The starting design was a 121-residue nanobody modelled against the helices of a putative lipoprotein from Geobacteraceae. All structures and outcomes here were computed, not measured in an assay. Residues are numbered sequentially along each chain, not by an antibody scheme.

Target sequence: MKKSALLMMLFLALATACSSGEDKSKELFQTAQLEENQNNIEHAKQLYKEIVTKYPKSKLAKQAQERLDSL

Starting nanobody: QVQLVESGGGSVQAGGSLRLSCAASGYTGSILAMAWFRQAPGKGDERVAVIYKLYGSTNYADSVKGRFTISQDNAKNTVYLQMNSLKPEDTALYYCASFNLGSPNLQFSNWGQGTQVTVSS

This is the structural model for those sequences.
């Protein structure tokens, strides 16, 4: 199979993105929690949605989706 | 601990401008957002403007949209509030606040002493 080099490059790129994404998803998630507490619900939803769409592999993506479903 | 010091308050006639500054010092690396709040006599606190660290995005109270602009310096330890087209209703004590990663109760937890803004007709 002549596509294993492409798959390895794609895998490395995804692994790098997942590693940097956990820190950013944590900052986004706590910022969204702040906005909920400040009663800025639309902005909180925007921030949770950003986690789900941009950082779907983050440990916080499931929690962000649960918050979106409840708001 | 984060220390916040406001400056730039004063008196101005309606239609005028002021620029407030808020300098942060101490444990600033964990700041996720900085905000300006105001408290007018006999009223509760109002969050006027917020700037978020992650993207530098901003949010404003409806009462000040188009007139006020929040910004930050390159080191992101000082935020500014440019206040244009000031109205007597903008008269208040203006406070700077910060929200840090891991803040208890998930609220703004560091507050400055405030700077008075007075707008006369």
């Amino acid at each position: 199979m002549k596509k294993s080099a492409l798959l390895m490059m794609l895998f490395l790129a995804l692994a790098t993105a997942c590693s940097s994404g956990e820190d950013k998803s944590k900052e986004l998630f706590q910022t969204a929690q702040l906005e909920e507490n400040q009663n800025n619900i639309e902005h909180a939803k925007q921030l949770y949605k950003e986690i789900v769409t941009k950082y779907p592999k983050s440990k916080l993506a499931k929690q962000a989706q649960e918050r979106l479903d409840s708001l | 601990q984060v220390q916040l010091v406001e400056s730039g308050g004063g008196s101005v006639q309606a239609g005028g401008s002021l620029r407030l500054s808020c300098a942060a010092s101490g444990y600033t690396g964990s700041i996720l957002a900085m905000a300006w709040f105001r408290q007018a006599p006999g009223k509760g606190d109002e969050r006027v403007a917020v700037i978020y660290k992650l993207y530098g995005s901003t949010n404003y109270a409806d009462s000040v949209k188009g007139r006020f602009t929040i910004s930050q310096d390159n080191a992101k330890n000082t935020v500014y509030l440019q206040m244009n087209s000031l109205k007597p209703e903008d008269t208040a004590l203006y406070y700077c606040a910060s929200f840090n990663l891991g803040s208890p109760n998930l609220q703004f937890s560091n507050w400055g002493q405030g700077t008075q803004v007075t707008v006369s007709s």

In CDR2, the binder's Tyr52 lay against target Thr31, Glu35 and His43, Leu54 touched target Lys24 and Leu28, and Tyr55 hydrogen-bonded to target Glu50. In CDR3, Phe99, Leu101, Leu106 and Phe108 covered the target from Lys26 to Gln38, with backbone hydrogen bonds from Gly102 to target Gln30 and from Leu106 to target Asn37. Leu32 in CDR1 rested on target Glu27, and framework Arg47 formed a salt bridge with target Glu35. Each candidate was compared with the parent sequence, the best design up to that point.

The first candidate combined p.Tyr55Thr in CDR2 with p.Pro104Arg and p.Phe108Tyr in CDR3, and predicted binding deteriorated. Tyr55 had engaged target Glu50 and Phe108 target Leu34 and Gln38, while Pro104 had no stable partner. The candidate could not be placed reliably, and no single mutation could be blamed.

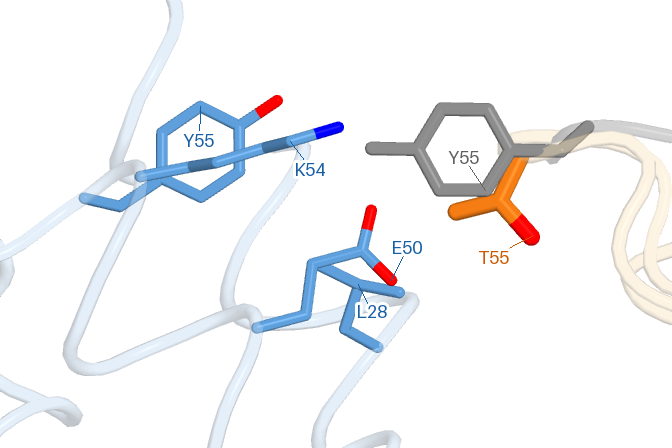
The p.Tyr55Thr site near target Leu28, Glu50, Lys54 and Tyr55, with the old side chain gray, the new one orange and target residues blue. Only one of the repeated predictions is pictured each time, with dashes for its possible hydrogen bonds; a bond that most other predictions lack is treated as absent in the text.

The binder bearing p.Leu32Val in CDR1 was predicted to engage the target less tightly than the parent sequence. Leucine had leaned on target Glu27. Valine is a carbon shorter and may have offered less support, but no dependable pose emerged to confirm this.

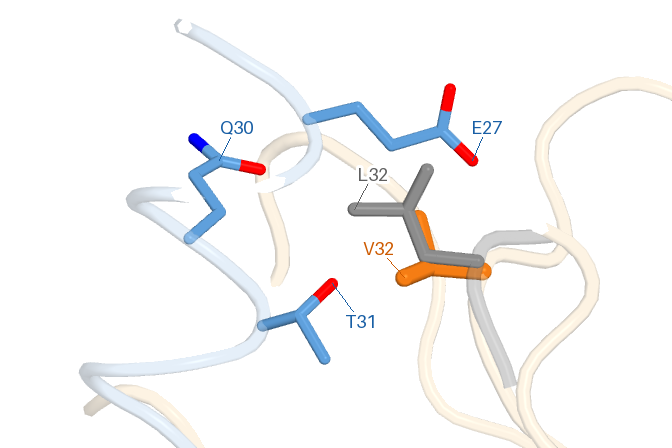
The p.Leu32Val site with target Glu27, Gln30 and Thr31.

Per the model, p.Phe108Tyr alone probably did not alter affinity. The CDR3 ring stayed on target Leu34, though it no longer packed against Gln38, and the added hydroxyl found no partner. The starting design remained the parent.

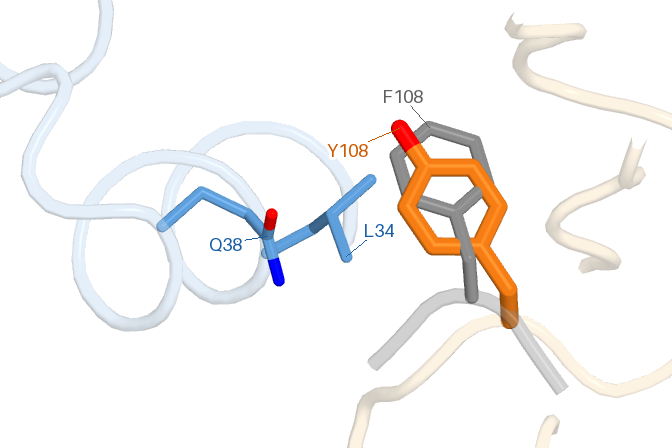
The p.Phe108Tyr site with target Leu34 and Gln38.

Given p.Leu101Tyr in CDR3, the model expected improved binding. Tyrosine covered target Lys26 and Gln30 just as leucine had, and the binder's Gln107 gained a hydrogen bond to target Gln38. The benefit may have come from a broader ring against those long side chains, or from a small adjustment of the loop. This became the parent sequence.

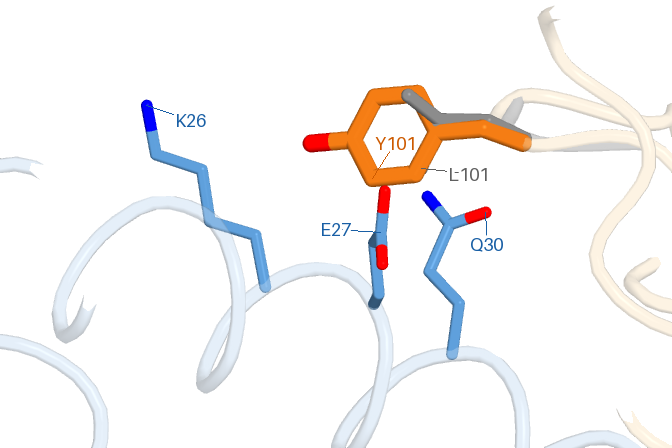
The p.Leu101Tyr site with target Lys26, Glu27 and Gln30.

The p.Tyr52Leu variant was a weaker predicted binder than its parent. The CDR2 tyrosine had hydrogen-bonded to target Glu35 and His43, which leucine cannot do, and the replacement packed on target Leu34 and Glu35 in a shifted pose. New packing appeared elsewhere, but the salt bridges from binder Arg47 to target Glu35 and binder Lys53 to target Glu27 broke, as did Tyr55's packing on target Glu50. These polar losses plausibly outweighed the gains.

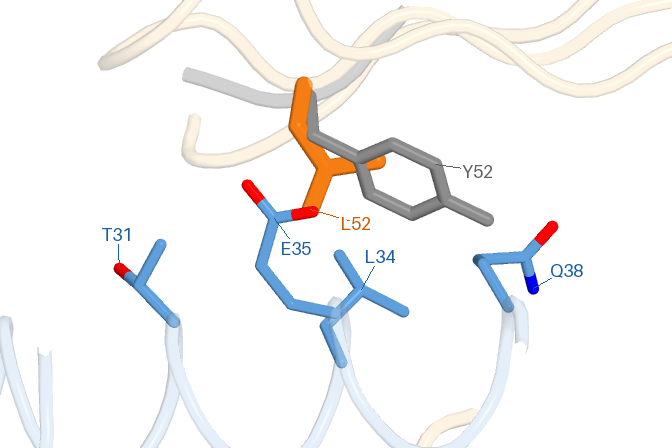
The p.Tyr52Leu site with target Thr31, Leu34, Glu35 and Gln38, the old binder overlaid on the new pose.

With p.Phe108Tyr on the Tyr101 parent, predicted binding held steady. Both rings packed against target Leu34 and Gln38, suggesting that the aromatic surface mattered more than the hydroxyl. The mutation was not kept.

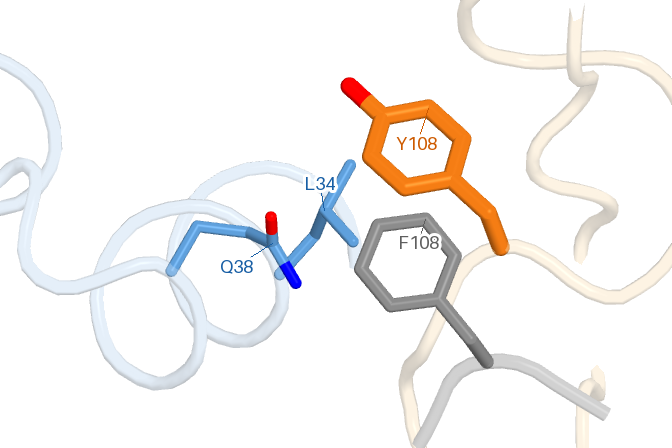
The p.Phe108Tyr site beside target Leu34 and Gln38.

The binder bearing p.Tyr55Thr alone was expected to hold the target less tightly than its parent. Tyrosine had both packed against target Glu50 and hydrogen-bonded to it. Threonine also has a hydroxyl, but its short side chain only grazed that residue.

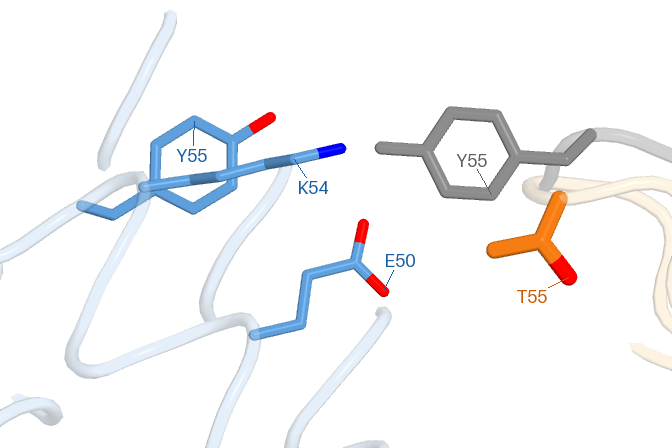
The p.Tyr55Thr site with target Glu50, Lys54 and Tyr55.

Per the model, p.Tyr52Leu, p.Lys53Arg and p.Phe108Tyr together probably boosted affinity. In CDR2, Leu52 kept the packing on target Thr31 but gave up tyrosine's hydrogen bonds, and Arg53 lost lysine's salt bridge to target Glu27. Tyr108 stayed on target Leu34 and Gln38, and binder Asn59 newly met target His43. These contacts hardly explained the gain. Since Leu52 alone had hurt and Tyr108 alone was neutral, the mutations may have depended on one another, though Arg53 was never isolated. All were carried forward.

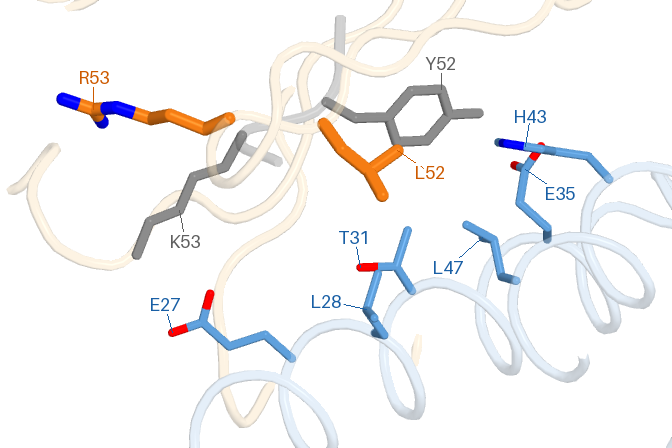
The p.Tyr52Leu and p.Lys53Arg sites with target Glu27, Leu28, Thr31, Glu35, His43 and Leu47.

Given p.Tyr101Pro in CDR3, the model expected stronger binding. Proline only brushed target Gln30, where tyrosine had packed, and the backbone hydrogen bond from binder Gly102 to that residue disappeared. The contacts did not account for the result, although proline restricts the backbone and may have favored a useful loop shape. This became the parent sequence.

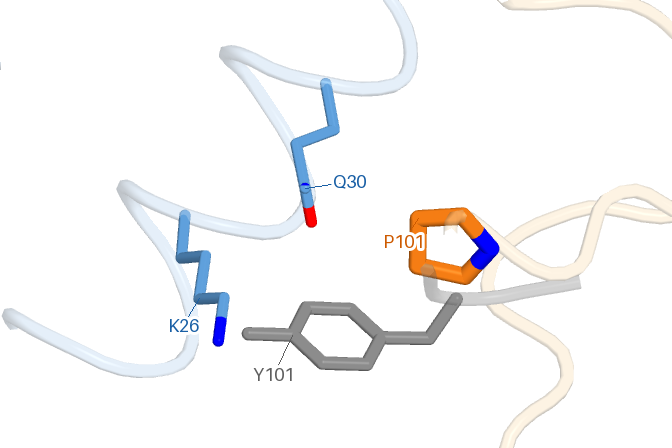
The p.Tyr101Pro site with target Lys26 and Gln30.

The variant with p.Leu52Trp and p.Asn59Gln in CDR2 and p.Leu106Thr in CDR3 was a far weaker predicted binder. In the new parent, Leu52 sat among target Glu27, Leu28, Thr31 and Leu47; tryptophan lay instead across Thr31, Leu34, Glu35 and His43. Gln59 added a hydrogen bond to target His43, Thr106 moved from target Gln33 and Asn37 to Asn37 and Gln38, and binder Asn105 gained contacts. However, binder residues 53 and 54 lost their backbone hydrogen bonds to target Glu27. The bulky indole may have displaced CDR2, but its effect was not separated from the others.

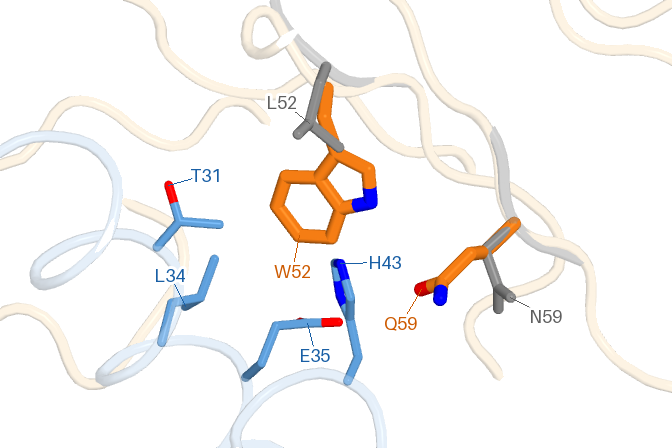
The p.Leu52Trp and p.Asn59Gln sites with target Thr31, Leu34, Glu35 and His43, the old binder overlaid on the new pose.

For p.Tyr55Lys, the takeaway was a sharp fall in predicted binding. The binder's tyrosine had packed on target Lys24, Leu28, Glu50 and Tyr55 and hydrogen-bonded to target Glu50 and Lys54. Lysine kept the Leu28 contact and a backbone hydrogen bond to target Glu27, and made a salt bridge with Glu50. It also brought a positive charge close to target Lys54, and that repulsion may have compounded the lost packing.

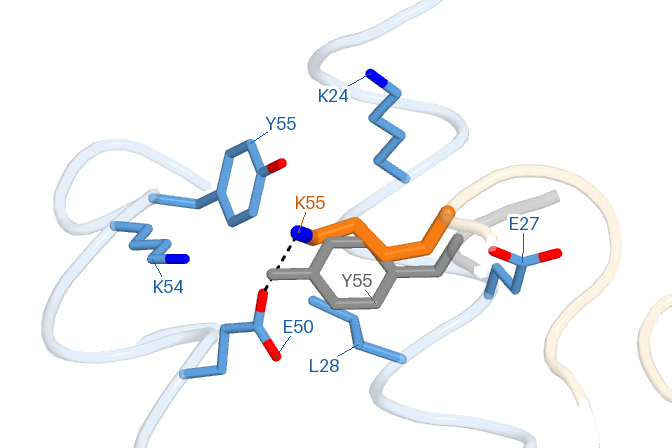
The p.Tyr55Lys site with target Lys24, Glu27, Leu28, Glu50, Lys54 and Tyr55.

The binder bearing p.Tyr55Thr on this Pro101 parent was predicted to engage the target about as tightly as the parent did. Threonine no longer reached target Glu50, Lys54 or Tyr55, but it kept the packing on Lys24 and Leu28 and added a hydrogen bond to Glu27. That bond may have compensated in this setting. Tyrosine was retained.

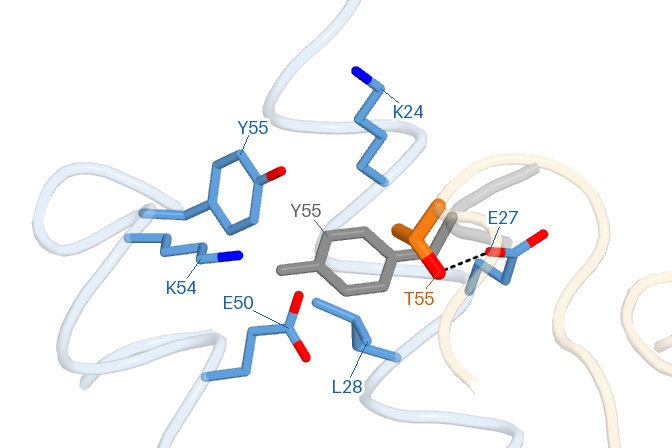
The p.Tyr55Thr site among target Lys24, Glu27, Leu28, Glu50, Lys54 and Tyr55.

Per the model, p.Leu54Tyr in CDR2 probably raised affinity. Tyrosine preserved leucine's packing and backbone hydrogen bond at target Glu27 but left target Asp23. A ring with a polar tip may suit this acidic patch better than leucine, although no new contact showed why. The candidate became the parent sequence.

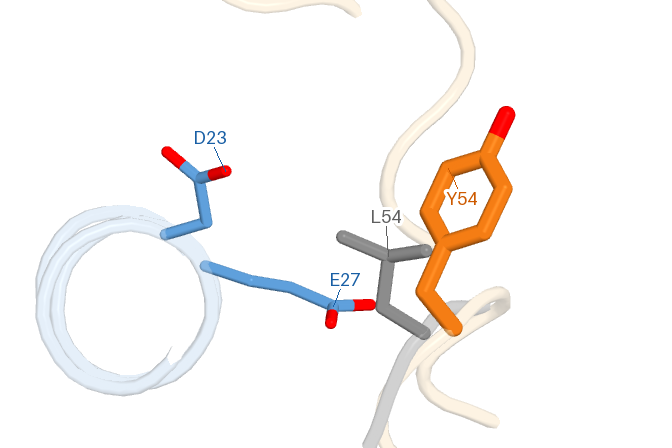
The p.Leu54Tyr site with target Asp23 and Glu27.

Given p.Tyr54His in CDR2 with p.Gln107Asn and p.Tyr108Ile in CDR3, the model expected greatly diminished binding. The nanobody adopted a different pose, with His54 on target Thr31 and Leu47 instead of Glu27. Asn107 lost glutamine's faint touch on target Leu34, and Ile108 kept none of tyrosine's packing on Leu34 and Gln38. Both ends of the interface had changed, so the cause could not be assigned.

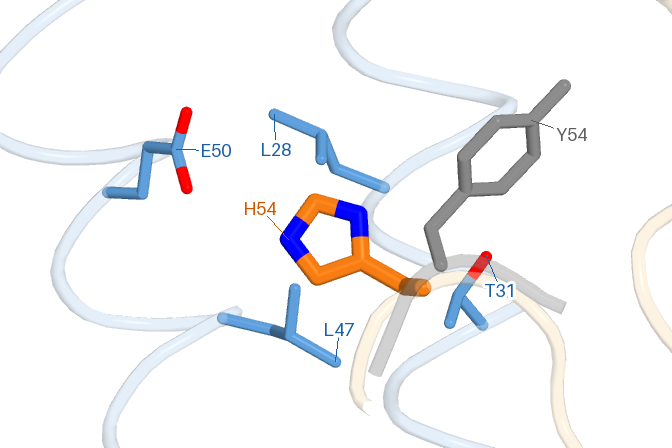
The p.Tyr54His site with target Leu28, Thr31, Leu47 and Glu50, the old binder overlaid on the new pose.

The p.Tyr55Thr variant of the Tyr54 parent was a much weaker predicted binder. Threonine again kept target Lys24 and Leu28, hydrogen-bonded to Glu27, and lost target Glu50 and Tyr55. Nearly the same exchange had been neutral when the binder carried Leu54, so the contacts did not explain the size of the drop. Tolerance at position 55 apparently depended on its neighbor.

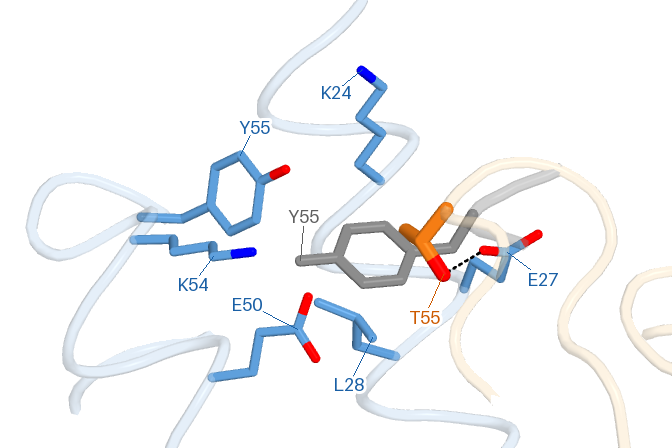
The p.Tyr55Thr site beside target Lys24, Glu27, Leu28, Glu50, Lys54 and Tyr55.

With p.Leu52His, p.Tyr55His and p.Tyr108Phe, predicted binding deteriorated severely, and no trustworthy pose was found. Leu52 had rested on target Glu27, Leu28 and Thr31, and binder Tyr55 had spanned target Lys24 to Glu50. Since phenylalanine and tyrosine had been interchangeable at 108 earlier, the polar CDR2 histidines were the likelier cause.

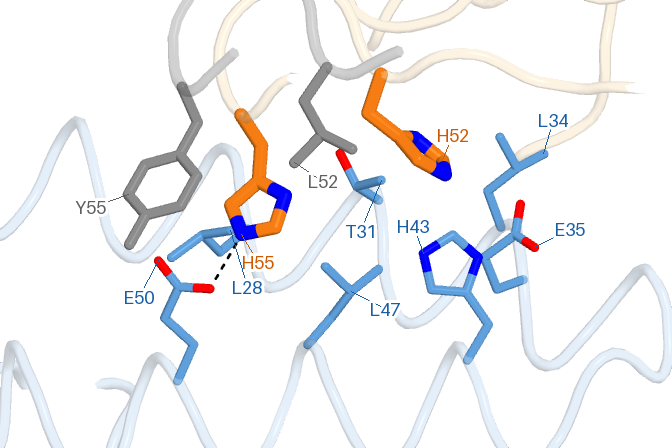
The p.Tyr55His and p.Leu52His sites with target Leu28, Thr31, Leu34, Glu35, His43, Leu47 and Glu50.

The binder bearing p.Leu32Val on the Tyr54 parent was expected to bind about as tightly as that parent. Leucine's packing on target Glu27 and Gln30 gave way to light contact with those residues and Thr31. The same mutation had hurt the starting design, so the altered interface may have relied less on CDR1. Leucine stayed.

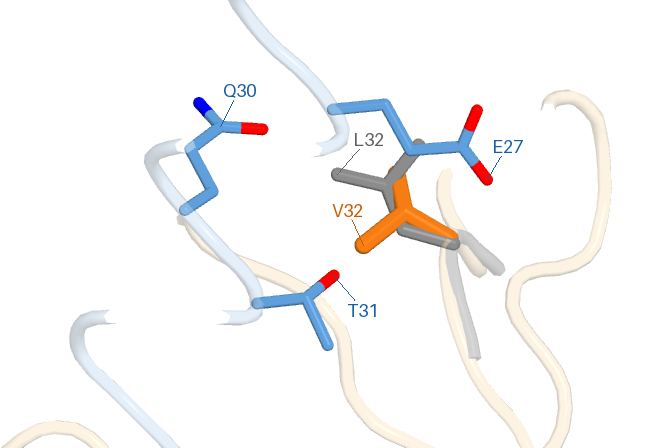
The p.Leu32Val site beside target Glu27, Gln30 and Thr31.

Per the model, p.Leu52Tyr, p.Tyr55Gly and p.Ser57Asn, all in CDR2, probably lowered affinity greatly. No reliable placement emerged. Glycine removed the ring that had reached target Glu50 and may have loosened the loop, while tyrosine added bulk where Leu52 had met target Leu28 and Thr31. Ser57 had only skimmed target Leu47. Their separate effects remained unknown.

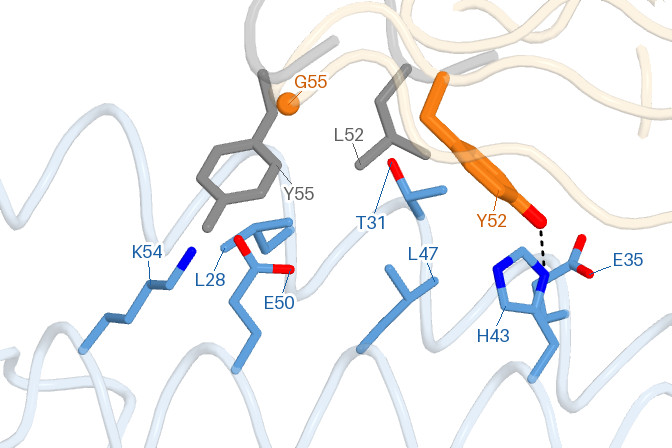
The p.Leu52Tyr and p.Tyr55Gly sites with target Leu28, Thr31, Glu35, His43, Leu47, Glu50 and Lys54.

Given p.Gln107Thr in CDR3, the model expected essentially unaltered binding. Glutamine had grazed target Leu34, and threonine made similarly faint contact with Leu34, Asn37 and Gln38, as might be expected at the rim of the interface. The mutation was not kept.

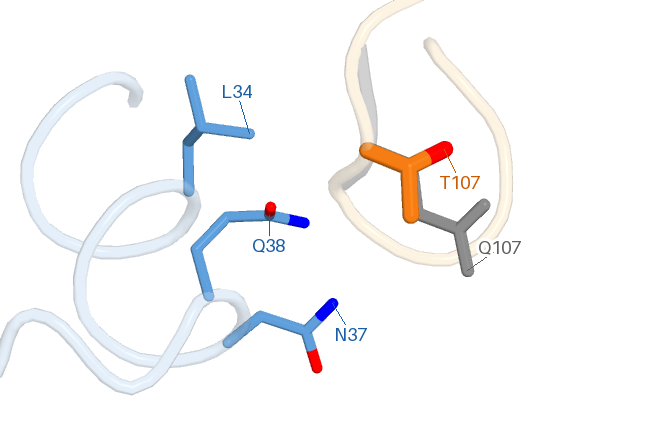
The p.Gln107Thr site with target Leu34, Asn37 and Gln38.

The best design overall carried p.Tyr52Leu, p.Lys53Arg, p.Leu54Tyr, p.Leu101Pro and p.Phe108Tyr. It was predicted to bind far better than the starting design, with a confidently modelled interface.

Final nanobody: QVQLVESGGGSVQAGGSLRLSCAASGYTGSILAMAWFRQAPGKGDERVAVILRYYGSTNYADSVKGRFTISQDNAKNTVYLQMNSLKPEDTALYYCASFNPGSPNLQYSNWGQGTQVTVSS

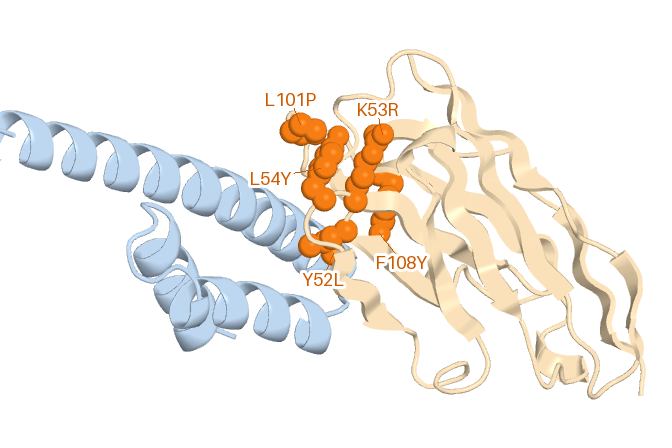
The final complex, with the target pale blue, the binder pale orange and side chains that differ from the start shown as orange spheres.

Against this target, the predictions favored a CDR2 held to target Glu27 by backbone hydrogen bonds from binder residues 53 to 55. They preferred tyrosine to leucine at 54, and tyrosine at 55 was the dependable choice, covering target Lys24, Leu28 and Tyr55 while hydrogen-bonding to Glu50. Leucine at 52 fitted against target Leu28 and Thr31, but was favored only when introduced with Arg53 and Tyr108. In CDR3, they favored proline at 101 and accepted either phenylalanine or tyrosine at 108, over target Leu34 and Gln38. Binder Phe99 on target Gln30 and Leu34, Leu106 on Gln33 and Asn37, and Arg47 paired with Glu35 appeared in both the starting and final interfaces, though none was tested alone. Positions 32 and 107 tolerated smaller side chains in the final background.

The predictions argued against a positive charge at binder position 55, close to target Lys54, and against shortening that side chain once Tyr54 was present. Combinations that replaced Leu52 with a ring or removed the ring at 108 also fared badly, although no single mutation could be blamed. Because the same mutation could be harmless in one parent and costly in another, these preferences applied most securely to the CDR2 residues as a set.